Mutating a minibinder against an Xcc1710-like domain-containing protein

The starting design is a helical minibinder of 66 residues that lays its third and fourth helices, and the loop between them, against an Xcc1710-like domain-containing protein. All structures and binding effects here are computed estimates that await experimental confirmation.

Target sequence: MPLNQEHPDYTYALRAADGRHAKVNEQILQQSFILMPDELVEHWPVPSLGQLQPAHMDAVLALNPAVILLGTGERQQFPSTDVLAACLTRGIGLEAMTNAAAARTYNVLASEGRRVALAMIVGG

Starting design: GLIEYAEKGDEEKIIEYVKKKAKTISEFVDLSRFIEVFFLRKNGKFDEKALELFKKIHKVLDKILQ

On helix 3, binder I25 rests on target T105 and V108, and binder V29 on target V67. Binder S26 hydrogen-bonds to target E112 and R114, while binder D30 forms a salt bridge with that arginine. Binder S32 hydrogen-bonds to target E95, whose negative charge lies near that of binder E36. Binder R33, E36, V37 and L40 cover the target stretch from L88 to G93.

In the loop, binder F46 sits on target L84 and L88. Along helix 4, binder L51 meets target T81, and binder F54, K55 and H58 gather around target F78, with H58 also hydrogen-bonding to target E95. Binder L61 reaches target M97, and binder L65 target A101 and R104. Each round mutates the incumbent, the best binder design so far.

1. The round tests F46H+E48Q, and predicted binding worsens sharply. Binder F46 had covered target L84 and L88, while binder E48 only grazed target T81. The variant cannot be placed reliably, so its contacts are unknown. A polar imidazole plausibly suits the leucines less than a phenyl ring does, though the mutations are not tested separately. The starting design stays.

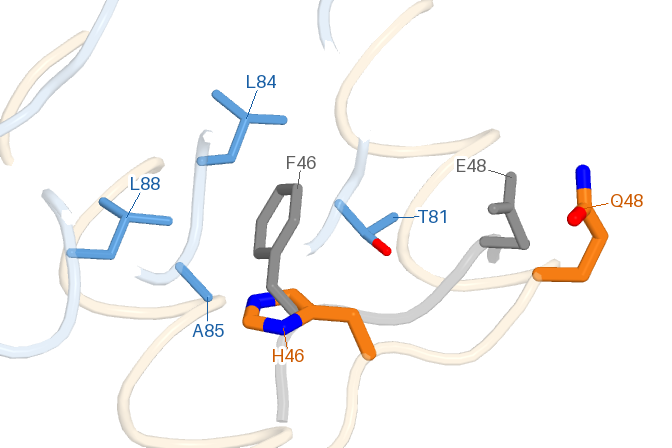
F46H+E48Q is laid onto the earlier pose near target T81, L84, A85 and L88, with old side chains gray, new ones orange and target residues blue. Only one of the repeated predictions is pictured each time, with dashes for its possible hydrogen bonds; the description keeps to bonds found in a majority of the models.

2. After S26L+D47L, the binder is predicted to bind much more loosely. Binder L26 lies against target V108 and E112 but cannot make serine's hydrogen bonds to target E112 and R114. In the loop, binder L47 settles on target T81, while binder F46 leaves target L84 and L88. Binder E36 gains a hydrogen bond to the target backbone and binder R33 loses one. The new packing apparently cannot repay these losses, and the pair is dropped.

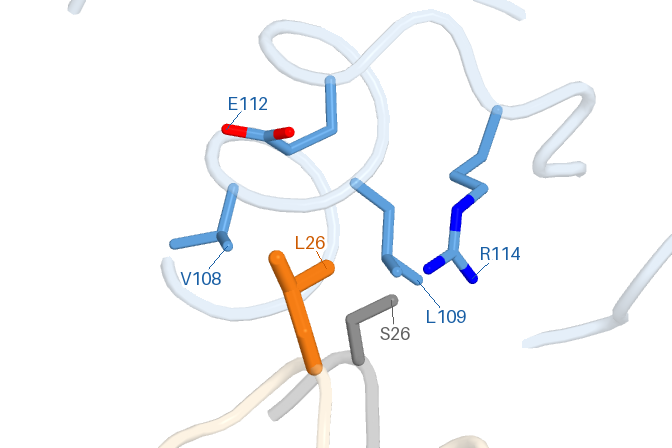
S26L is shown with target V108, L109, E112 and R114.

3. The entry for V37N+F54N lists its computed effect on binding as unfavorable. Binder V37 had rested on target G91, and binder F54 on target F78 and L84, but the asparagines hardly reach these surfaces. Binder H58 also loses its packing against target E95. Small amides probably cover this nonpolar region poorly, and neither is kept.

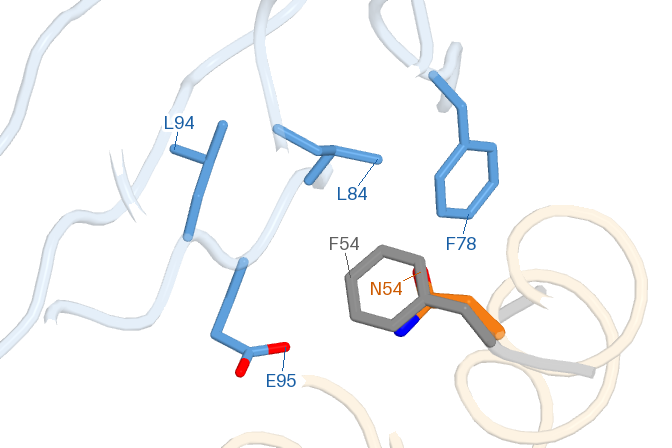
F54N is shown among target F78, L84, L94 and E95.

4. Next to the incumbent, the D47S+H58I variant is predicted to bind far worse. No dependable pose emerges. Binder D47 had only brushed target T81, whereas binder H58 lay against target F78 and hydrogen-bonded to target E95. Isoleucine cannot supply that bond, which makes it the likelier cause, although the pair does not prove it. Both are discarded.

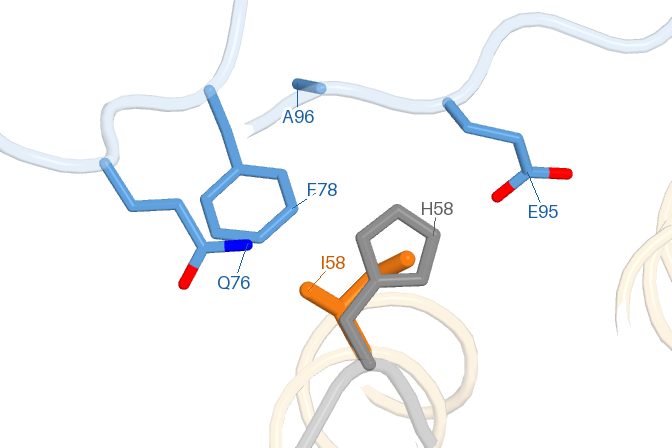
H58I is overlaid on the earlier pose beside target Q76, F78, E95 and A96.

5. Here the mutations are R33N+H58K, and modelled binding worsens. Binder K58 stays on target F78 and forms a salt bridge with target E95. Binder N33 hydrogen-bonds to target G93 and E95 in place of G91. Other polar contacts appear, but binder V37, L40 and F54 lose their packing on target G91, T89 and L84, respectively. Close fit may matter more here than added polar bonds. The incumbent stands.

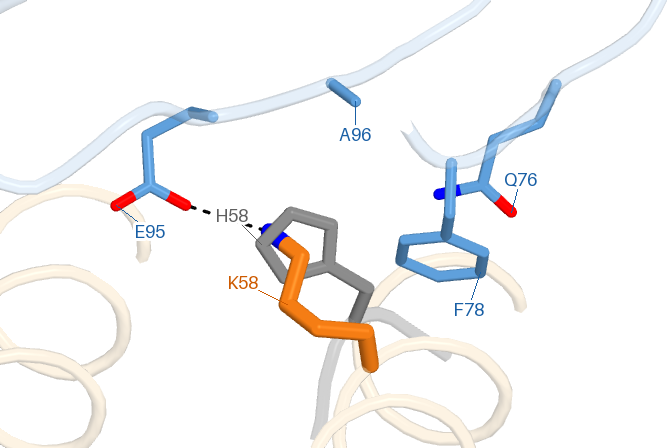
H58K is shown with target Q76, F78, E95 and A96.

6. After S26D, binding is expected to be far looser. Binder S26 had hydrogen-bonded to target E112 and R114, a job suited to a hydroxyl that both donates and accepts. The variant has no trustworthy pose, but aspartate would plausibly repel target E112. This single mutation, which is rejected, shows that the position is sensitive in its own right.

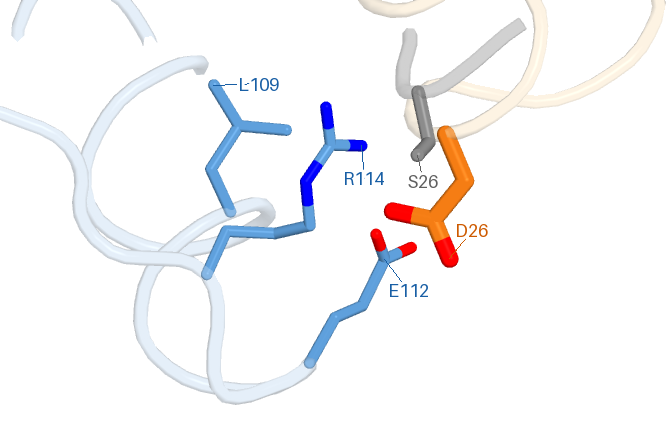
S26D is placed on the earlier pose near target L109, E112 and R114.

7. The predicted effect of S26N+L61F is entered as strongly unfavorable. Binder N26 keeps the hydrogen bond to target R114 but loses the one to target E112, while binder F61 lies on target M97 as leucine did. A need for serine's small hydroxyl would fit the leucine, aspartate and asparagine results alike, though L61F may share the cost. Neither mutation is kept.

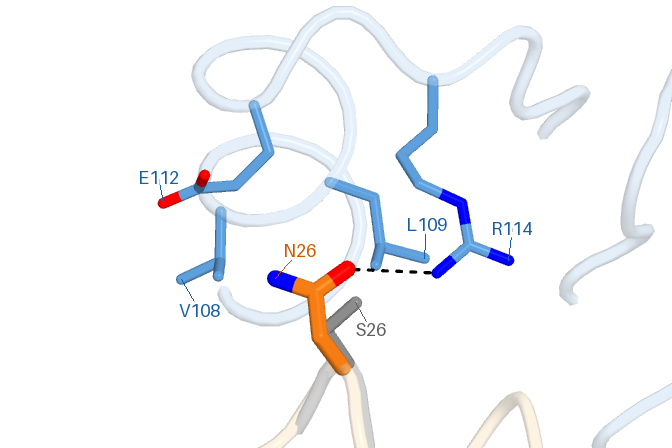
S26N appears beside target V108, L109, E112 and R114.

8. Compared with the incumbent, D62S is predicted to bind worse. Binder D62 had made only glancing contact with target Q76, and serine now hydrogen-bonds to it. The contacts do not explain the decline, and aspartate stays.

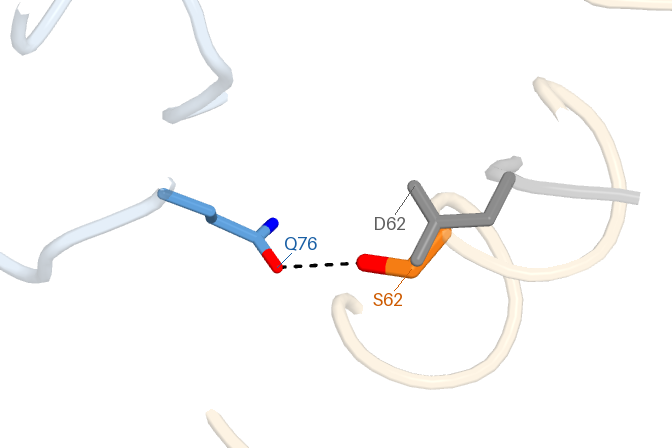
D62S is shown with target Q76.

9. This round takes up I25F, and computed binding worsens greatly. Binder I25 had fitted against T105 and V108 on a target helix, and the variant finds no reliable placement. The site probably accommodates a compact branched side chain more easily than a broad, rigid ring. Isoleucine is retained.

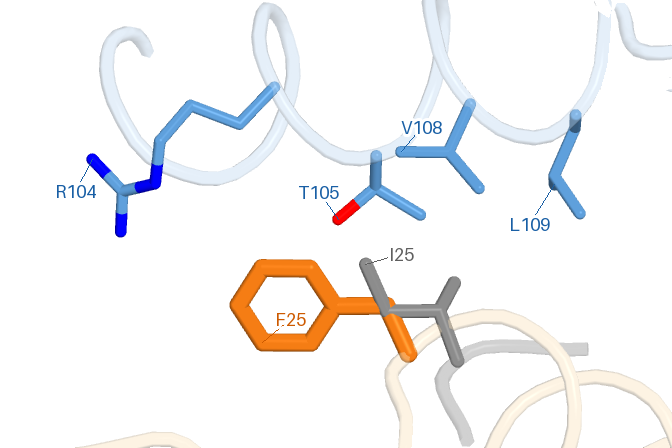
I25F is laid onto the earlier pose by target R104, T105, V108 and L109.

10. After A6L, the binder is predicted to bind tighter. Binder position 6 lies in helix 1, and neither alanine nor leucine makes lasting contact with the target. The larger side chain may firm up the binder's own fold, but direct contacts offer no explanation. The A6L design becomes the incumbent.

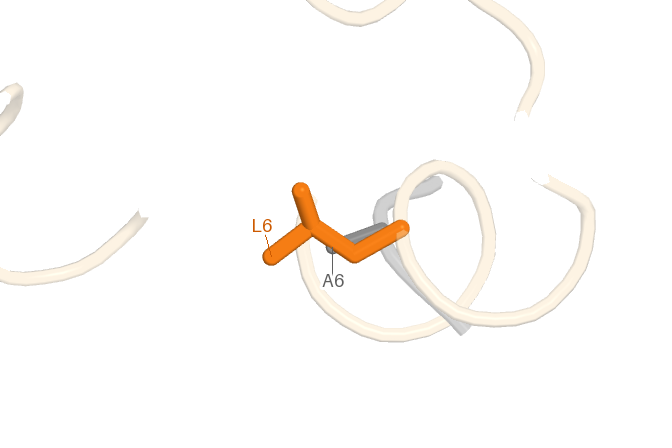
A6L is shown with no target residue near enough to draw.

11. The entry for S32R+L51H gives a strongly unfavorable predicted effect. Binder R32 replaces serine's hydrogen bond to target E95 with a salt bridge, and binder H51 reaches target L84 as well as T81. However, binder F54 comes off target F78 and L84, and binder V29 shifts from target L109 to V67. The new side chains may displace their neighbors, and the pair is set aside.

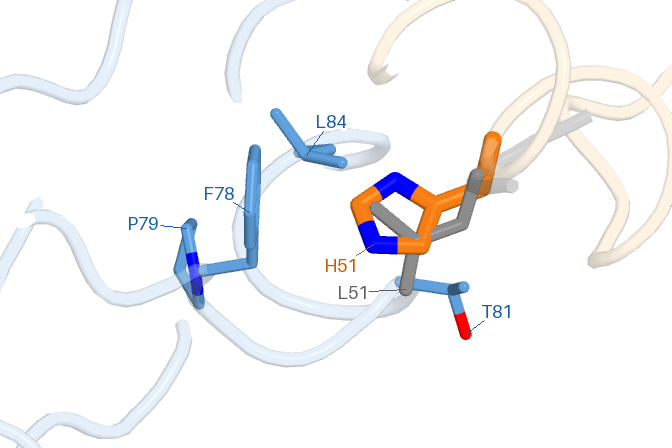
L51H is shown among target F78, P79, T81 and L84.

12. Against the incumbent, F46W+L61F is modelled as binding worse. Binder W46 covers target T81, L84 and L88, just as phenylalanine does in the incumbent. Binder F61 adds target T105 to its contact with M97, and binder V29 again trades target L109 for V67. Extra bulk may disturb the seating, though the contacts give no clear cause. Both are dropped.

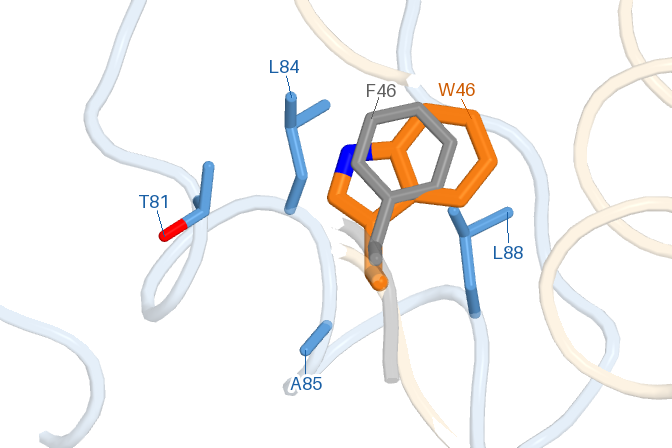
F46W appears with target T81, L84, A85 and L88.

13. The mutation under test is L65F, and predicted binding falls steeply. Near the end of helix 4, binder L65 had touched target A101 and made a backbone hydrogen bond to target R104. Phenylalanine holds no persistent contact, and binder F46 also loses target T81. The ring seems to seat poorly where leucine fitted, so leucine stays.

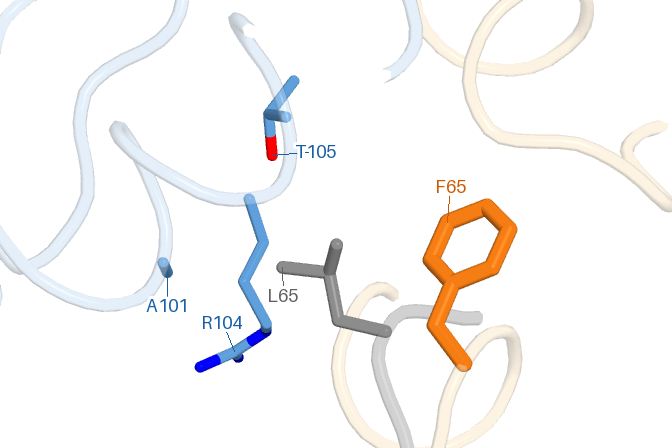
L65F is shown near target A101, R104 and T105.

14. After F46N+H58K, the binder is expected to bind far more loosely. Binder F46 had covered target T81, L84 and L88, and binder H58 had engaged target F78 and E95. The variant's placement is uncertain. Since K58 allowed a defined pose in round 5, suspicion falls on losing the loop's hydrophobic ring, though the backgrounds differ. The incumbent is unchanged.

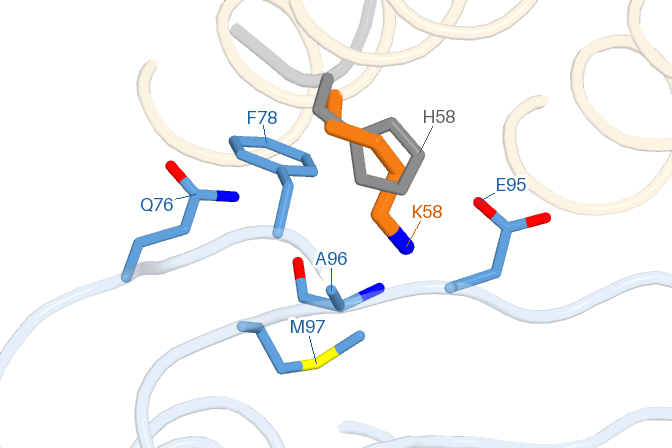
H58K is overlaid on the earlier pose with target Q76, F78, E95, A96 and M97.

15. The computed effect of E4D+F54H is entered as strongly favorable. Binder position 4, in helix 1, has no steady contact with the target before or after. Binder H54 keeps target F78 but gives up L84. Meanwhile binder H58 gains a hydrogen bond to target Q76, binder E48 meets target T81, and binder V29 regains target V67. Unlike asparagine in round 3, histidine preserves a ring against F78, and its smaller size may let the helices settle. Credit cannot be divided, and both mutations join A6L in the incumbent.

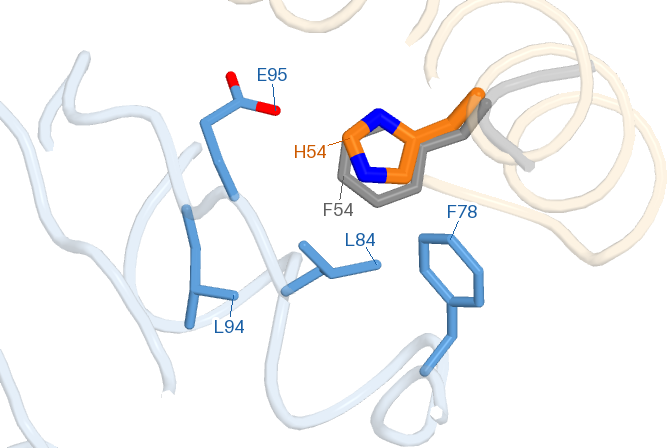
F54H is shown among target F78, L84, L94 and E95.

16. Next to the incumbent, R33K is predicted to bind about equally well. Binder K33 lies along target I92 and G93 as arginine did, but lacks its hydrogen bond to the backbone of target G91. This suggests that the long side chain's packing matters more than that bond. The incumbent keeps arginine.

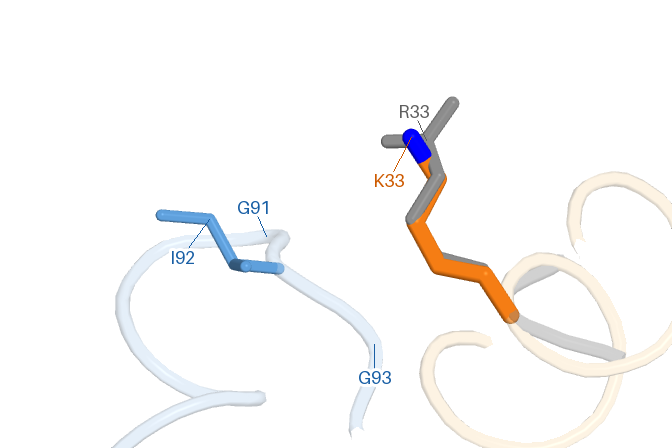
R33K appears beside target G91, I92 and G93.

17. The round examines F28Y+L65W, and modelled binding worsens. Binder Y28 turns a marginal contact with target E95 into packing and a hydrogen bond. Binder W65 exchanges the backbone bond to target R104 for packing on target R104, T105 and V108 and a hydrogen bond to T105. Binder H58, however, loses its bond to target Q76 and its packing on E95, which may outweigh the additions. Neither mutation is kept.

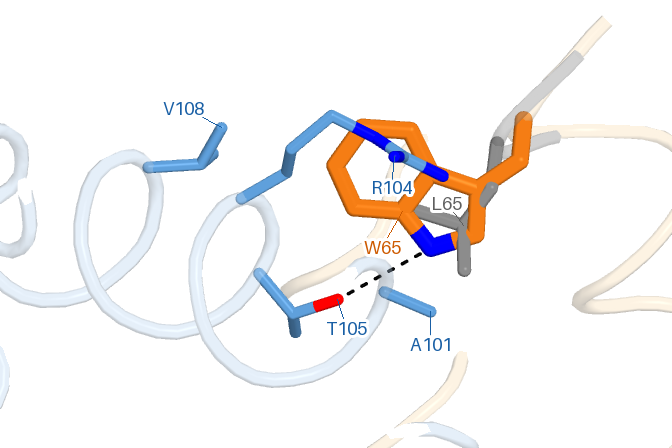
L65W is shown with target A101, R104, T105 and V108.

18. After E36S+F39L, predicted binding is tighter. Binder S36 still touches target L88 but removes the negative charge that glutamate held near target E95. Binder position 39 makes no lasting target contact either way. Nearby, binder V37 gains packing on target G91, and binder L40 on target A85. Relief of repulsion is a reasonable explanation, although F39L may contribute. Both are carried forward.

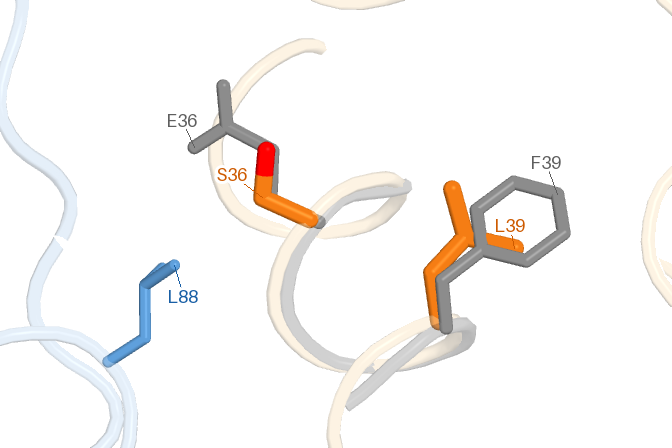
E36S+F39L is shown with target L88.

19. The entry for V37L+L51V lists its predicted effect as unfavorable. Binder L37 adds target L88 to its contact with G91, binder V51 adds target L84 to T81, and binder H54 hydrogen-bonds to the backbone of target L94. Yet binder V29, R33 and L40 lose target L109, I92 and A85, respectively. The altered shapes may unseat helix 3, and the pair is dropped.

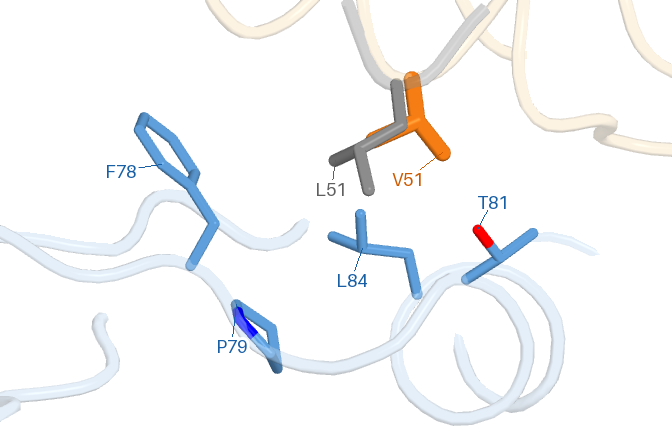
L51V appears among target F78, P79, T81 and L84.

The best design overall is the incumbent from round 18, carrying E4D+A6L+E36S+F39L+F54H. It is predicted to bind far better than the start, and its interface is modelled with confidence.

Final design: GLIDYLEKGDEEKIIEYVKKKAKTISEFVDLSRFISVFLLRKNGKFDEKALELHKKIHKVLDKILQ

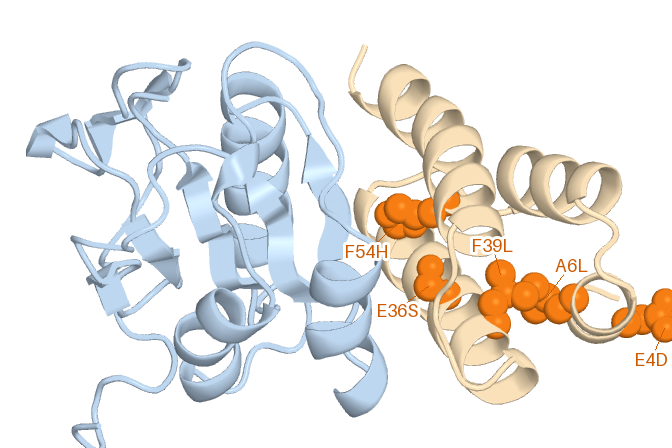
The whole final complex shows the target in pale blue and the binder in pale orange, with side chains that differ from the start as orange spheres.

On helix 3, the predictions favor a compact aliphatic side chain at binder position 25, where isoleucine meets target T105, V108 and L109, and serine at binder position 26 to link target E112 and R114. Single mutations support both preferences. Binder V29 on target V67 and L109, the salt bridge from binder D30 to target R114, and the hydrogen bond from binder S32 to target E95 also belong to the interface, though none is tested alone. Binder position 33 accepts either long basic side chain. A small neutral residue appears to suit binder position 36, with V37 and L40 supplying nonpolar cover nearby.

In the loop and helix 4, the predictions favor binder F46 over target T81, L84 and L88, binder L51 on target T81, and a modest ring at binder position 54 against target F78. Binder H58 combines packing on that phenylalanine with hydrogen bonds to target Q76 and E95. These preferences rest on paired mutations, while the case for binder L65 beside target R104 includes a single one. Positions away from the target can matter too, as A6L shows.

The predictions argue against acidic side chains facing target E112 and probably E95, large rings at binder positions 25 and 65, and polar replacements for binder F46. Above all, they favor keeping both helices seated across the site over gaining a local contact at the expense of neighboring ones.